The problem here is to cover a mostly greasy groove whose edges are not greasy. The target is a tyrosine-type recombinase/integrase from Roseimicrobium sp. ORNL1, possibly just one domain of it, and the binder is a 77-residue, three-helix minibinder. Every structure and every effect described below is computed by a predictive model, and none has been confirmed at the bench.

Target: MVAYTRENTINRRCAASGDFVEFMGLSGLGNGEVAELKVRDVDLARGKIWVRRQKTDTGFHIPIFPRLRPLVERLVRAQRSDPNAKLVPISEAKHALDSACKALQFPHFTQRSLRRMFITDALEKGIDVKTIAEWQGHRDGGKLILETYSHVRRPHHDRMAELLA

Starting binder: QSLRGAFFKYIRAARRYSSGSPRKSLKNARKVEKELKKLFKKAKKEGDKESQPFFSFFLSIIRIFKWYYKHEIRRNQ

Structure prediction before any mutation:
């Protein structure tokens, strides 16, 4: 009998962990939100995903962004379209992300890093703060969005000042 | 010998010459991505089912790191 090694266990979870991290980055959703997604929360026909707020009956919708859609379709197929199945079949990818950061000797990445990257990408593409806030479910009152906006638009501030001539 | 072992050997060699600047980190991340793509293709060609999820995972991560360092460059203006 061949004993299972730690490497074999990590390999089985690596694909799901990669999908989880990629989903967070492409969607802007947090760990708890992605962990709670079920296949039934995905509406491929309308291009929407229902996102539940932290174990409540309330939530919000996000669009299935074109960049996100191939991943969503693959995940739904992988779960055989079972409406009760978790969309991504793990609860978190923190350990895998931490291990990857160590292995590559890059700065530690967190959920906040992934959210900031989503917000930065959206702002650079010209998407307004209000729309991004809605897609984020108005988390933390939009503080991270505003902080990120200030950094992205800093050169613009000087030019805008000229409008008050 | 293993494709995963070859990857870690590559990483150790590449990291010896890295600096902390975001621009150099982005350049390094692009090199790592190129190596990961090469190894992933080789794993598929050889039918190495154990390495394919490993390289897929690291490709997902390195793309995020590239984007992170692009952001850090703009942040530091």
């Amino acid at each position: 009998m061949v004993a299972y090694t730690r490497e074999n266990t990590i390999n089985r979870r690596c694909a799901a962990s990669g999908d989880f991290v990629e989903f967070m980055g492409l969607s802007g959703l947090g760990n708890g939100e992605v962990a709670e997604l079920k296949v039934r929360d995905v509406d491929l026909a309308r291009g929407k995903i229902w996102v539940r707020r932290q174990k409540t009956d309330t939530g919000f919708h996000i669009p299935i962004f074109p960049r996100l859609r191939p991943l969503v379709e693959r995940l739904v197929r992988a779960q055989r379209s079972d409406p009760n199945a978790k969309l991504v079949p793990i609860s978190e990818a923190k350990h895998a992300l931490d291990s990857a950061c160590k292995a590559l000797q890059f700065p530690h990445f967190t959920q906040r890093s992934l959210r900031r990257m989503f917000i930065t990408d959206a702002l650079e593409k010209g998407i307004d703060v209000k729309t991004i806030a809605e897609w984020q479910g108005h988390r933390d009152g939009g503080k991270l969005i505003l902080e990120t906006y200030s950094h992205v638009r800093r050169p613009h501030h000087d030019r805008m000042a000229e409008l008050l001539a | 010998q293993s494709l995963r072992g070859a990857f870690f050997k590559y990483i150790r060699a590449a990291r010896r010459y890295s600096s902390g600047s975001p621009r150099k980190s982005l350049k390094n991340a692009r090199k790592v991505e190129k190596e990961l793509k090469k190894l992933f293709k080789k794993a598929k060609k050889e039918g190495d089912k154990e390495s394919q999820p490993f390289f897929s995972f690291f490709l997902s991560i390195i793309r995020i790191f590239k984007w992170y360092y692009k952001h850090e460059i703009r942040r530091n203006q």

On the target, Val21, Leu97, Ala100, Leu104, Phe106, Phe109, Leu114 and Met117 offer hydrophobic surface. Around them sit Glu22, Gln105, Thr120, Asp121 and Glu124, which are polar or acidic. The binder lays its third helix along this surface, with Phe57, Phe58, Ile61, Ile64 and Phe65 facing the greasy part. Helix 1 adds Phe7 and Ile11 near Leu104, and helix 2 adds Ala29 against Phe106. Each mutant below is compared with the reference, meaning the best design so far.

**F65I**

This mutant swaps Phe65, in the middle of binder helix 3, for isoleucine. It is favored by the calculation and becomes the reference. Phe65 packs against target Cys101, Leu104, Phe106 and Phe109, while Ile65 keeps only the two phenylalanines. Elsewhere, binder Arg63 gains a salt bridge with target Glu22, Ser60 also packs against Glu22, and Trp67 reaches Gly25; Arg75 loses His151. The swapped residue itself touches less, so the benefit may come partly from the new charge pairing nearby, though the contacts don't settle it.

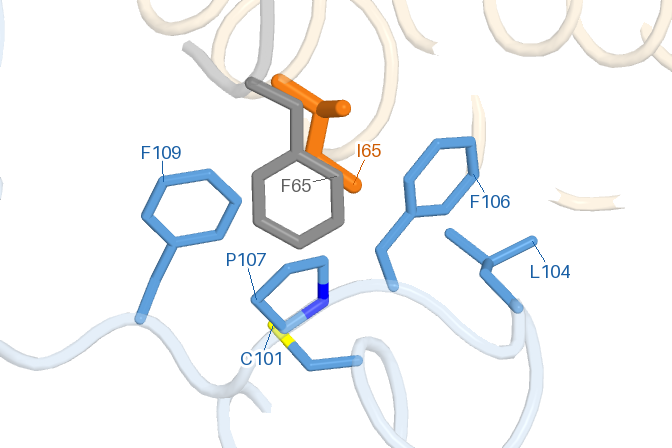
F65I, with the old side chain in gray, the new one in orange and target residues Cys101, Leu104, Phe106, Pro107 and Phe109 in blue. Throughout, dashed lines are the polar contacts of just the one model drawn; the text counts only contacts that most of the models share.

**P53S**

Here Pro53, near the start of helix 3, becomes serine. The calculation sees no clear difference, so the reference stays. The proline packs against target Asn11; the serine makes only slight contact with Cys14 and Ala15. Losing one contact at the edge of the interface seems to matter little, probably because the proline was contributing little there.

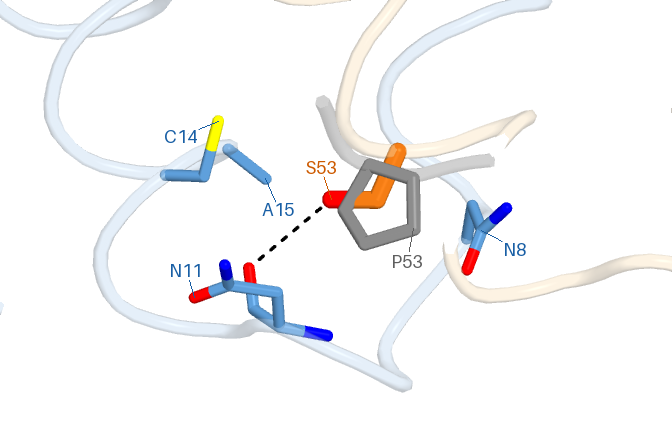
P53S beside target residues Asn8, Asn11, Cys14 and Ala15.

**P53G**

The same proline is now swapped for glycine, which has no side chain beyond a hydrogen. This too is neither favored nor disfavored, and the reference is kept. As with serine, the Asn11 contact goes and a faint touch on target Cys14 and Ala15 replaces it. Two different small residues give the same answer, which suggests that the predicted interface does not depend on the proline.

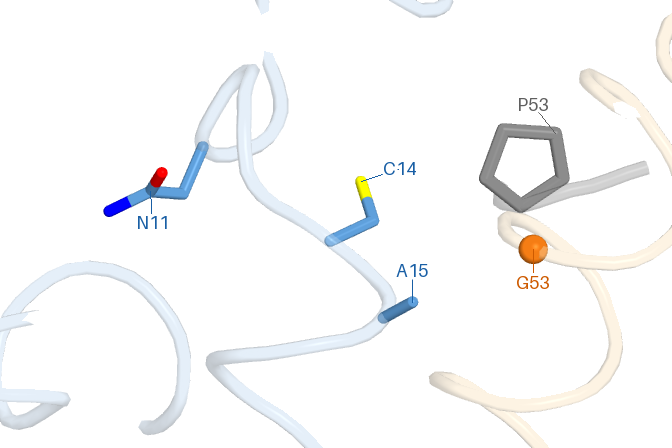
P53G beside target residues Asn11, Cys14 and Ala15.

**Y17H**

Tyr17, at the end of binder helix 1, is replaced by histidine. The mutant comes out level with the reference and is not carried forward. Tyr17 packs against target Gln105, Phe106 and Pro107, whereas His17 has no lasting contact with the target at all. Losing three contacts would normally look costly. The contacts don't explain why it isn't, beyond hinting that this end of helix 1 adds little to the prediction.

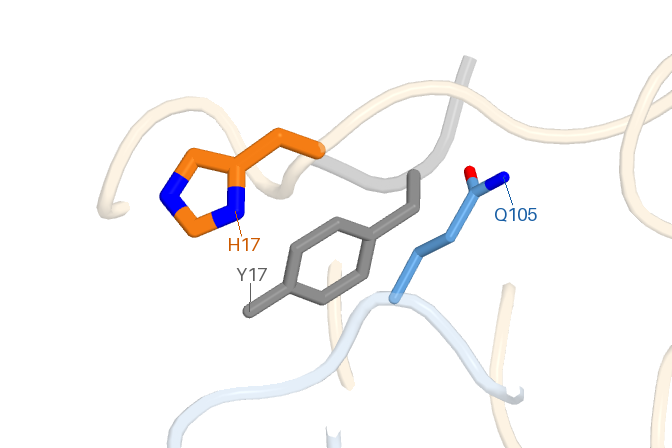
Y17H beside target Gln105, with the old binder laid onto the new pose.

**A29K**

In helix 2, Ala29 gives way to lysine, a long and positively charged side chain. The swap is disfavored by the calculation, and the reference keeps its alanine. Ala29 packs against target Phe106; Lys29 instead hydrogen-bonds to the backbone of Leu104. Around it, Phe7 loses Leu104, Arg63 loses its salt bridge with Glu22 and Tyr69 loses Pro107, although Ile62 and Ile65 gain Leu104 and Tyr68 gains Phe106. A likely reason is that a charged group is a poor substitute for a small hydrophobic one beside an aromatic ring.

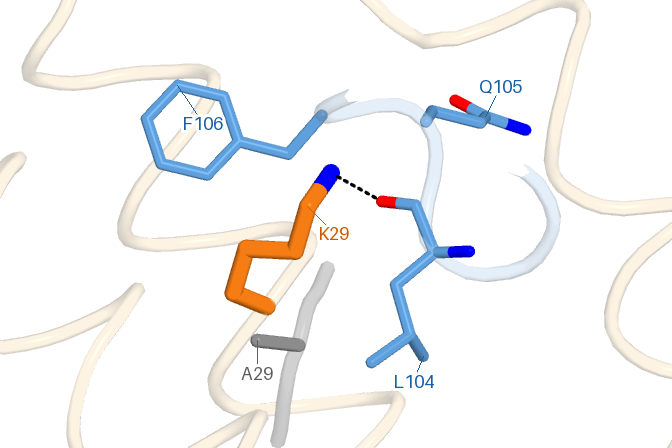
A29K beside target residues Leu104, Gln105 and Phe106.

**A29L**

Now the same alanine becomes leucine, which is larger but still hydrophobic. The calculation rates it about even with the reference, which therefore stands. Leu29 keeps the packing against target Phe106. Ser25 joins it there, Ile61 gains Leu97 and Ile62 gains Leu104, while Phe7 and Ile11 both let go of Leu104 and Ser60 lets go of Gly18. Set beside the lysine, this suggests that the position accepts extra size more readily than charge, even if the size brings no benefit.

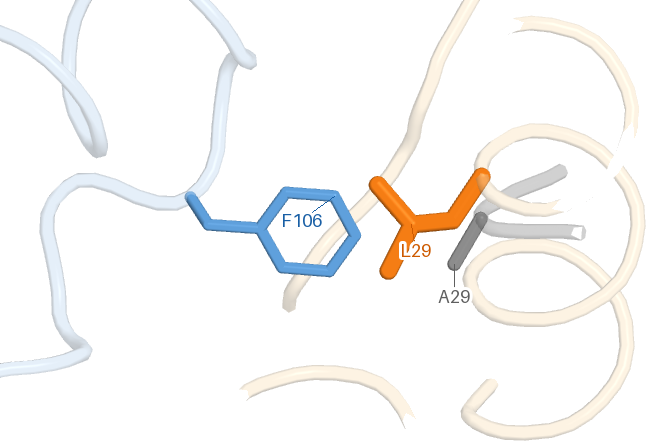
A29L beside target Phe106.

**H71I**

His71, toward the end of helix 3, is swapped for isoleucine. This mutant is favored and becomes the new reference. The histidine packs against target Thr120 alone; Ile71 keeps that contact and adds Met117. The one loss elsewhere is Ile11's contact with Leu104. The probable gain is hydrophobic: isoleucine suits the side chain of Met117 better than the more polar histidine does.

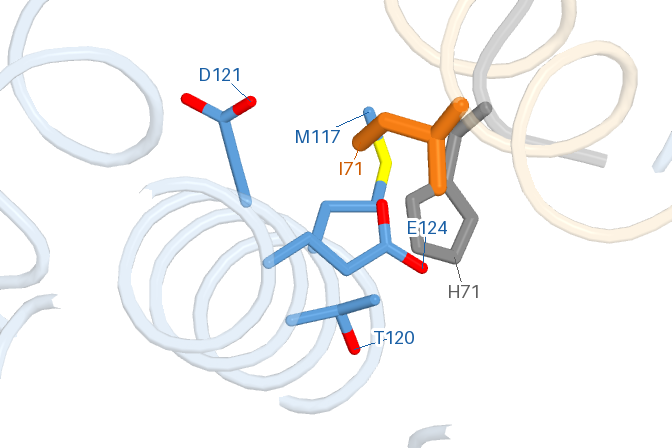
H71I beside target residues Met117, Thr120, Asp121 and Glu124.

**F54L**

Phe54, one position after Pro53, becomes leucine. There is no clear change in the calculation, and the reference keeps the phenylalanine. Phe54 packs against target Ile10 and Asn11, but Leu54 only brushes Asn11 and Cys14. Phe8 also loses Glu7, while Val32 gains Phe106 and Arg74 gains packing against Glu124. The gains elsewhere may offset the loss of the larger aromatic side chain, but that is only a guess.

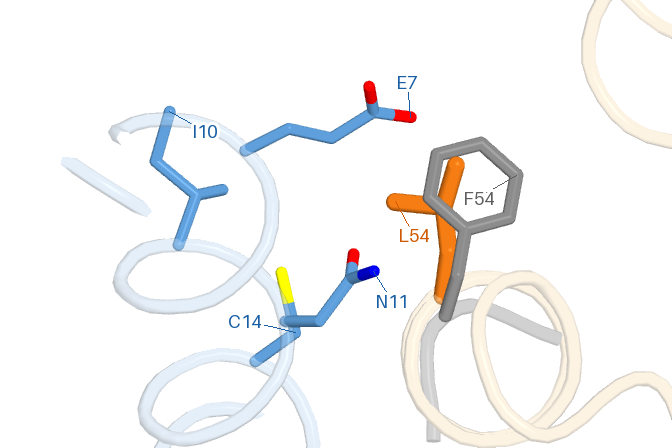
F54L beside target residues Glu7, Ile10, Asn11 and Cys14.

**I64L**

This swap trades Ile64, in the middle of helix 3, for leucine, which has the same atoms in a different branching pattern. The calculation favors it, and the reference now carries Leu64. In the reference before it, Ile64 packs against target Glu22 and Met117. Leu64 packs against Val21, Phe109 and Leu114 instead, while Phe8 loses Glu7 and Phe57 loses Ile10. The new neighbors are all hydrophobic, and trading an acidic residue for them plausibly accounts for the improvement.

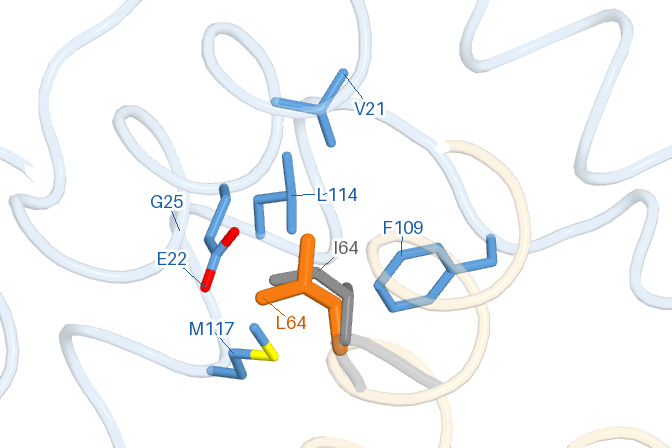
I64L beside target residues Val21, Glu22, Gly25, Phe109, Leu114 and Met117.

**E50K**

Glu50, in the loop before helix 3, is changed to lysine, reversing its charge. The result is indistinguishable from the reference, which is retained. Both side chains touch target Asn11 only slightly, and no other contact changes. A charge this loosely engaged probably has little to act on.

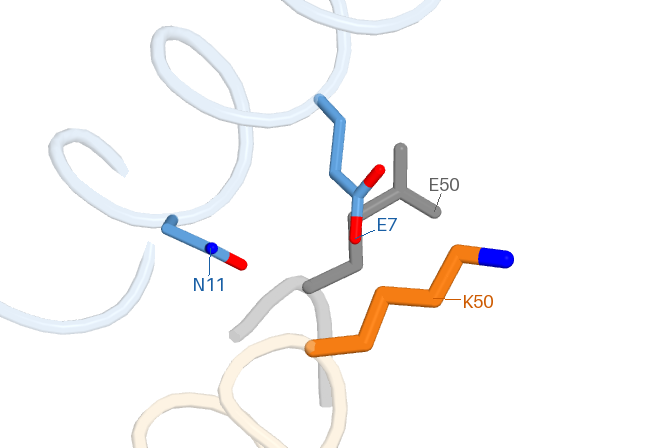
E50K beside target residues Glu7 and Asn11.

**I11M**

On helix 1, Ile11 is exchanged for methionine, a longer and more flexible hydrophobic residue. The swap is favored by the calculation and joins the reference. Ile11 packs only against target Gln105. Met11 packs against both Leu104 and Gln105, and its backbone hydrogen-bonds to Gln105. Nearby, Ser60 gains a hydrogen bond to Glu22, Ile62 gains Leu104 and Leu64 gains Glu22. The extra length probably helps this residue touch Leu104 without giving up Gln105.

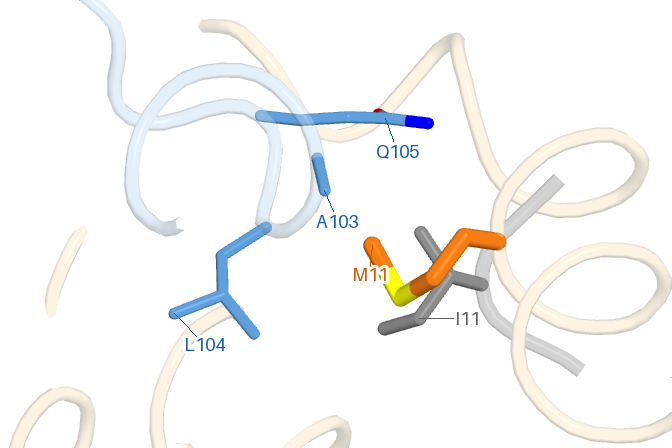
I11M beside target residues Ala103, Leu104 and Gln105.

**M11R**

The new Met11 is then swapped for arginine, which is also long but carries a positive charge. This mutant is disfavored, so methionine stays in the reference. Arg11 keeps the backbone hydrogen bond to target Gln105, and its side chain forms another to the backbone of Leu104. What disappears is the packing against Leu104 and Gln105, along with Ile62's contact with Leu104; Phe8 gains Ala103. Length alone, then, seems not to be enough here: the side chain probably needs to be hydrophobic as well.

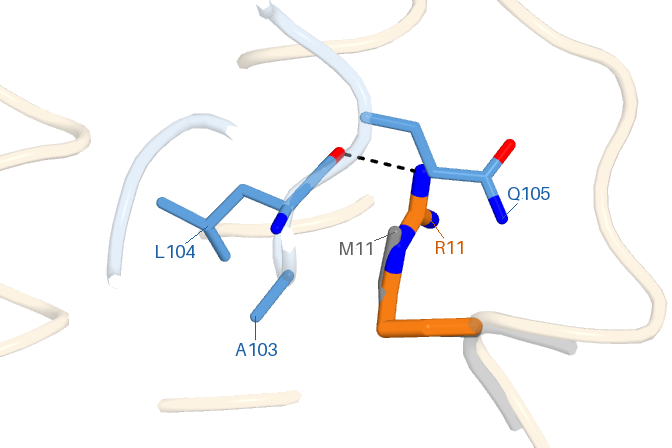
M11R beside target residues Ala103, Leu104 and Gln105.

**W67Y**

Trp67, on helix 3, becomes tyrosine, a smaller aromatic residue with a hydroxyl group. The calculation shows no real preference, and the reference is unchanged. Binder Trp67 packs against target Arg67, Met117 and Asp121. Tyr67 gives up Arg67, keeps the other two and adds a hydrogen bond to Asp121, while Leu64 loses Glu22 and Arg75 loses Thr120. The new hydrogen bond may roughly pay for the lost packing.

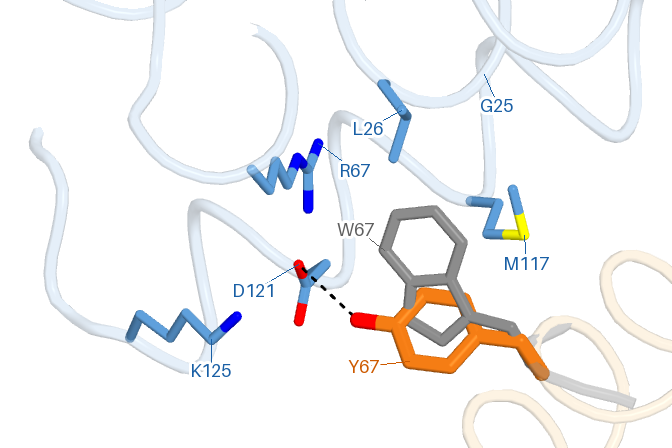
W67Y beside target residues Gly25, Leu26, Arg67, Met117, Asp121 and Lys125.

**R15N**

Arg15, further along helix 1, is replaced by the shorter, uncharged asparagine. It is rated much the same as the reference, so the arginine remains. Either residue makes only slight contact with target Gln105, and nothing else shifts. Removing a charge that has no firm partner would be expected to change little.

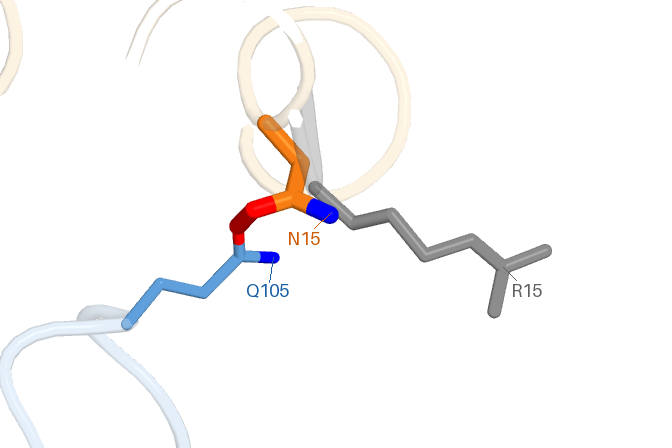
R15N beside target Gln105.

**Y68H**

Tyr68, on helix 3, is swapped for histidine, which is smaller and more polar but still aromatic. The calculation neither favors nor disfavors it, and the tyrosine is kept. His68 holds on to target Phe109 and Met117 but drops Ser113. Ser60 and Leu64 both lose their packing against Glu22. Keeping an aromatic ring against the two hydrophobic neighbors may be what makes the swap tolerable.

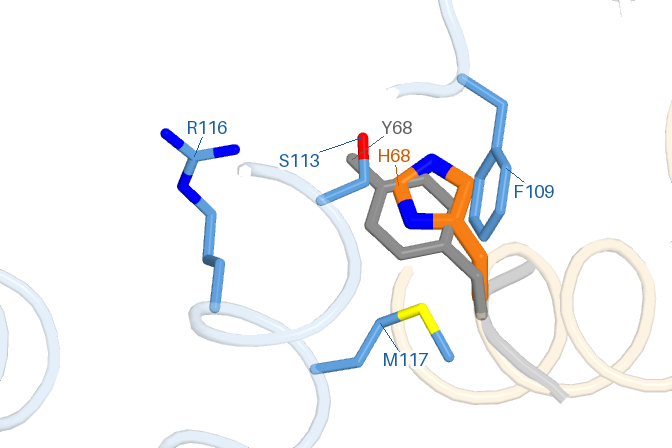
Y68H beside target residues Phe109, Ser113, Arg116 and Met117.

**The final design and what this target wants**

The best design carries F65I + H71I + I64L + I11M, and the calculation strongly favors it over the starting binder.

Final binder: QSLRGAFFKYMRAARRYSSGSPRKSLKNARKVEKELKKLFKKAKKEGDKESQPFFSFFLSIIRLIKWYYKIEIRRNQ

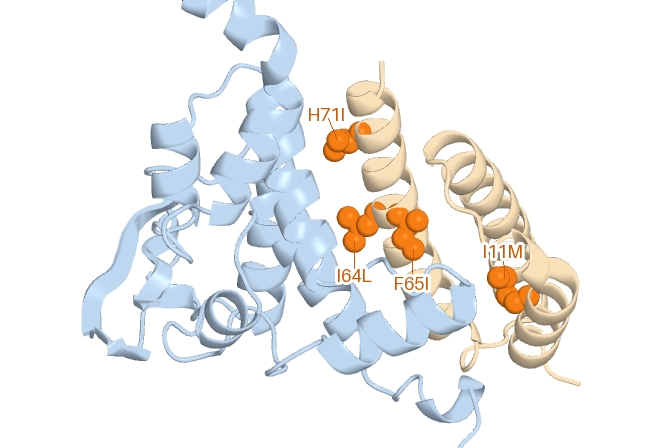
The whole final complex, with the target in pale blue, the binder in pale orange and the side chains that differ from the start as orange spheres.

The predictions favor a binder whose third helix carries most of the interface through hydrophobic side chains. Position 64 prefers leucine to isoleucine, near target Val21, Phe109, Leu114 and Met117. Position 65 prefers isoleucine to phenylalanine, so a bigger ring is not automatically better, although the reason remains unclear. Position 71 prefers isoleucine to histidine beside Met117 and Thr120. Phe57 and Phe58 pack against the groove around Ala100 throughout, but they were never swapped, so their importance is inferred from contacts alone.

Helix 1 does best with a long hydrophobic residue at position 11, where methionine is favored over both isoleucine and arginine. On helix 2, position 29 accepts alanine or leucine against Phe106 but not lysine. The clearest thing to avoid is therefore a positive charge at either of these two positions, even when it can hydrogen-bond to the backbone of Leu104.

Positions 67 and 68 tolerate a change of aromatic residue, but no non-aromatic one was tried. Positions 15, 17, 50, 53 and 54 appear forgiving, at least for the swaps made here, so they are sensible places to adjust other properties of the binder.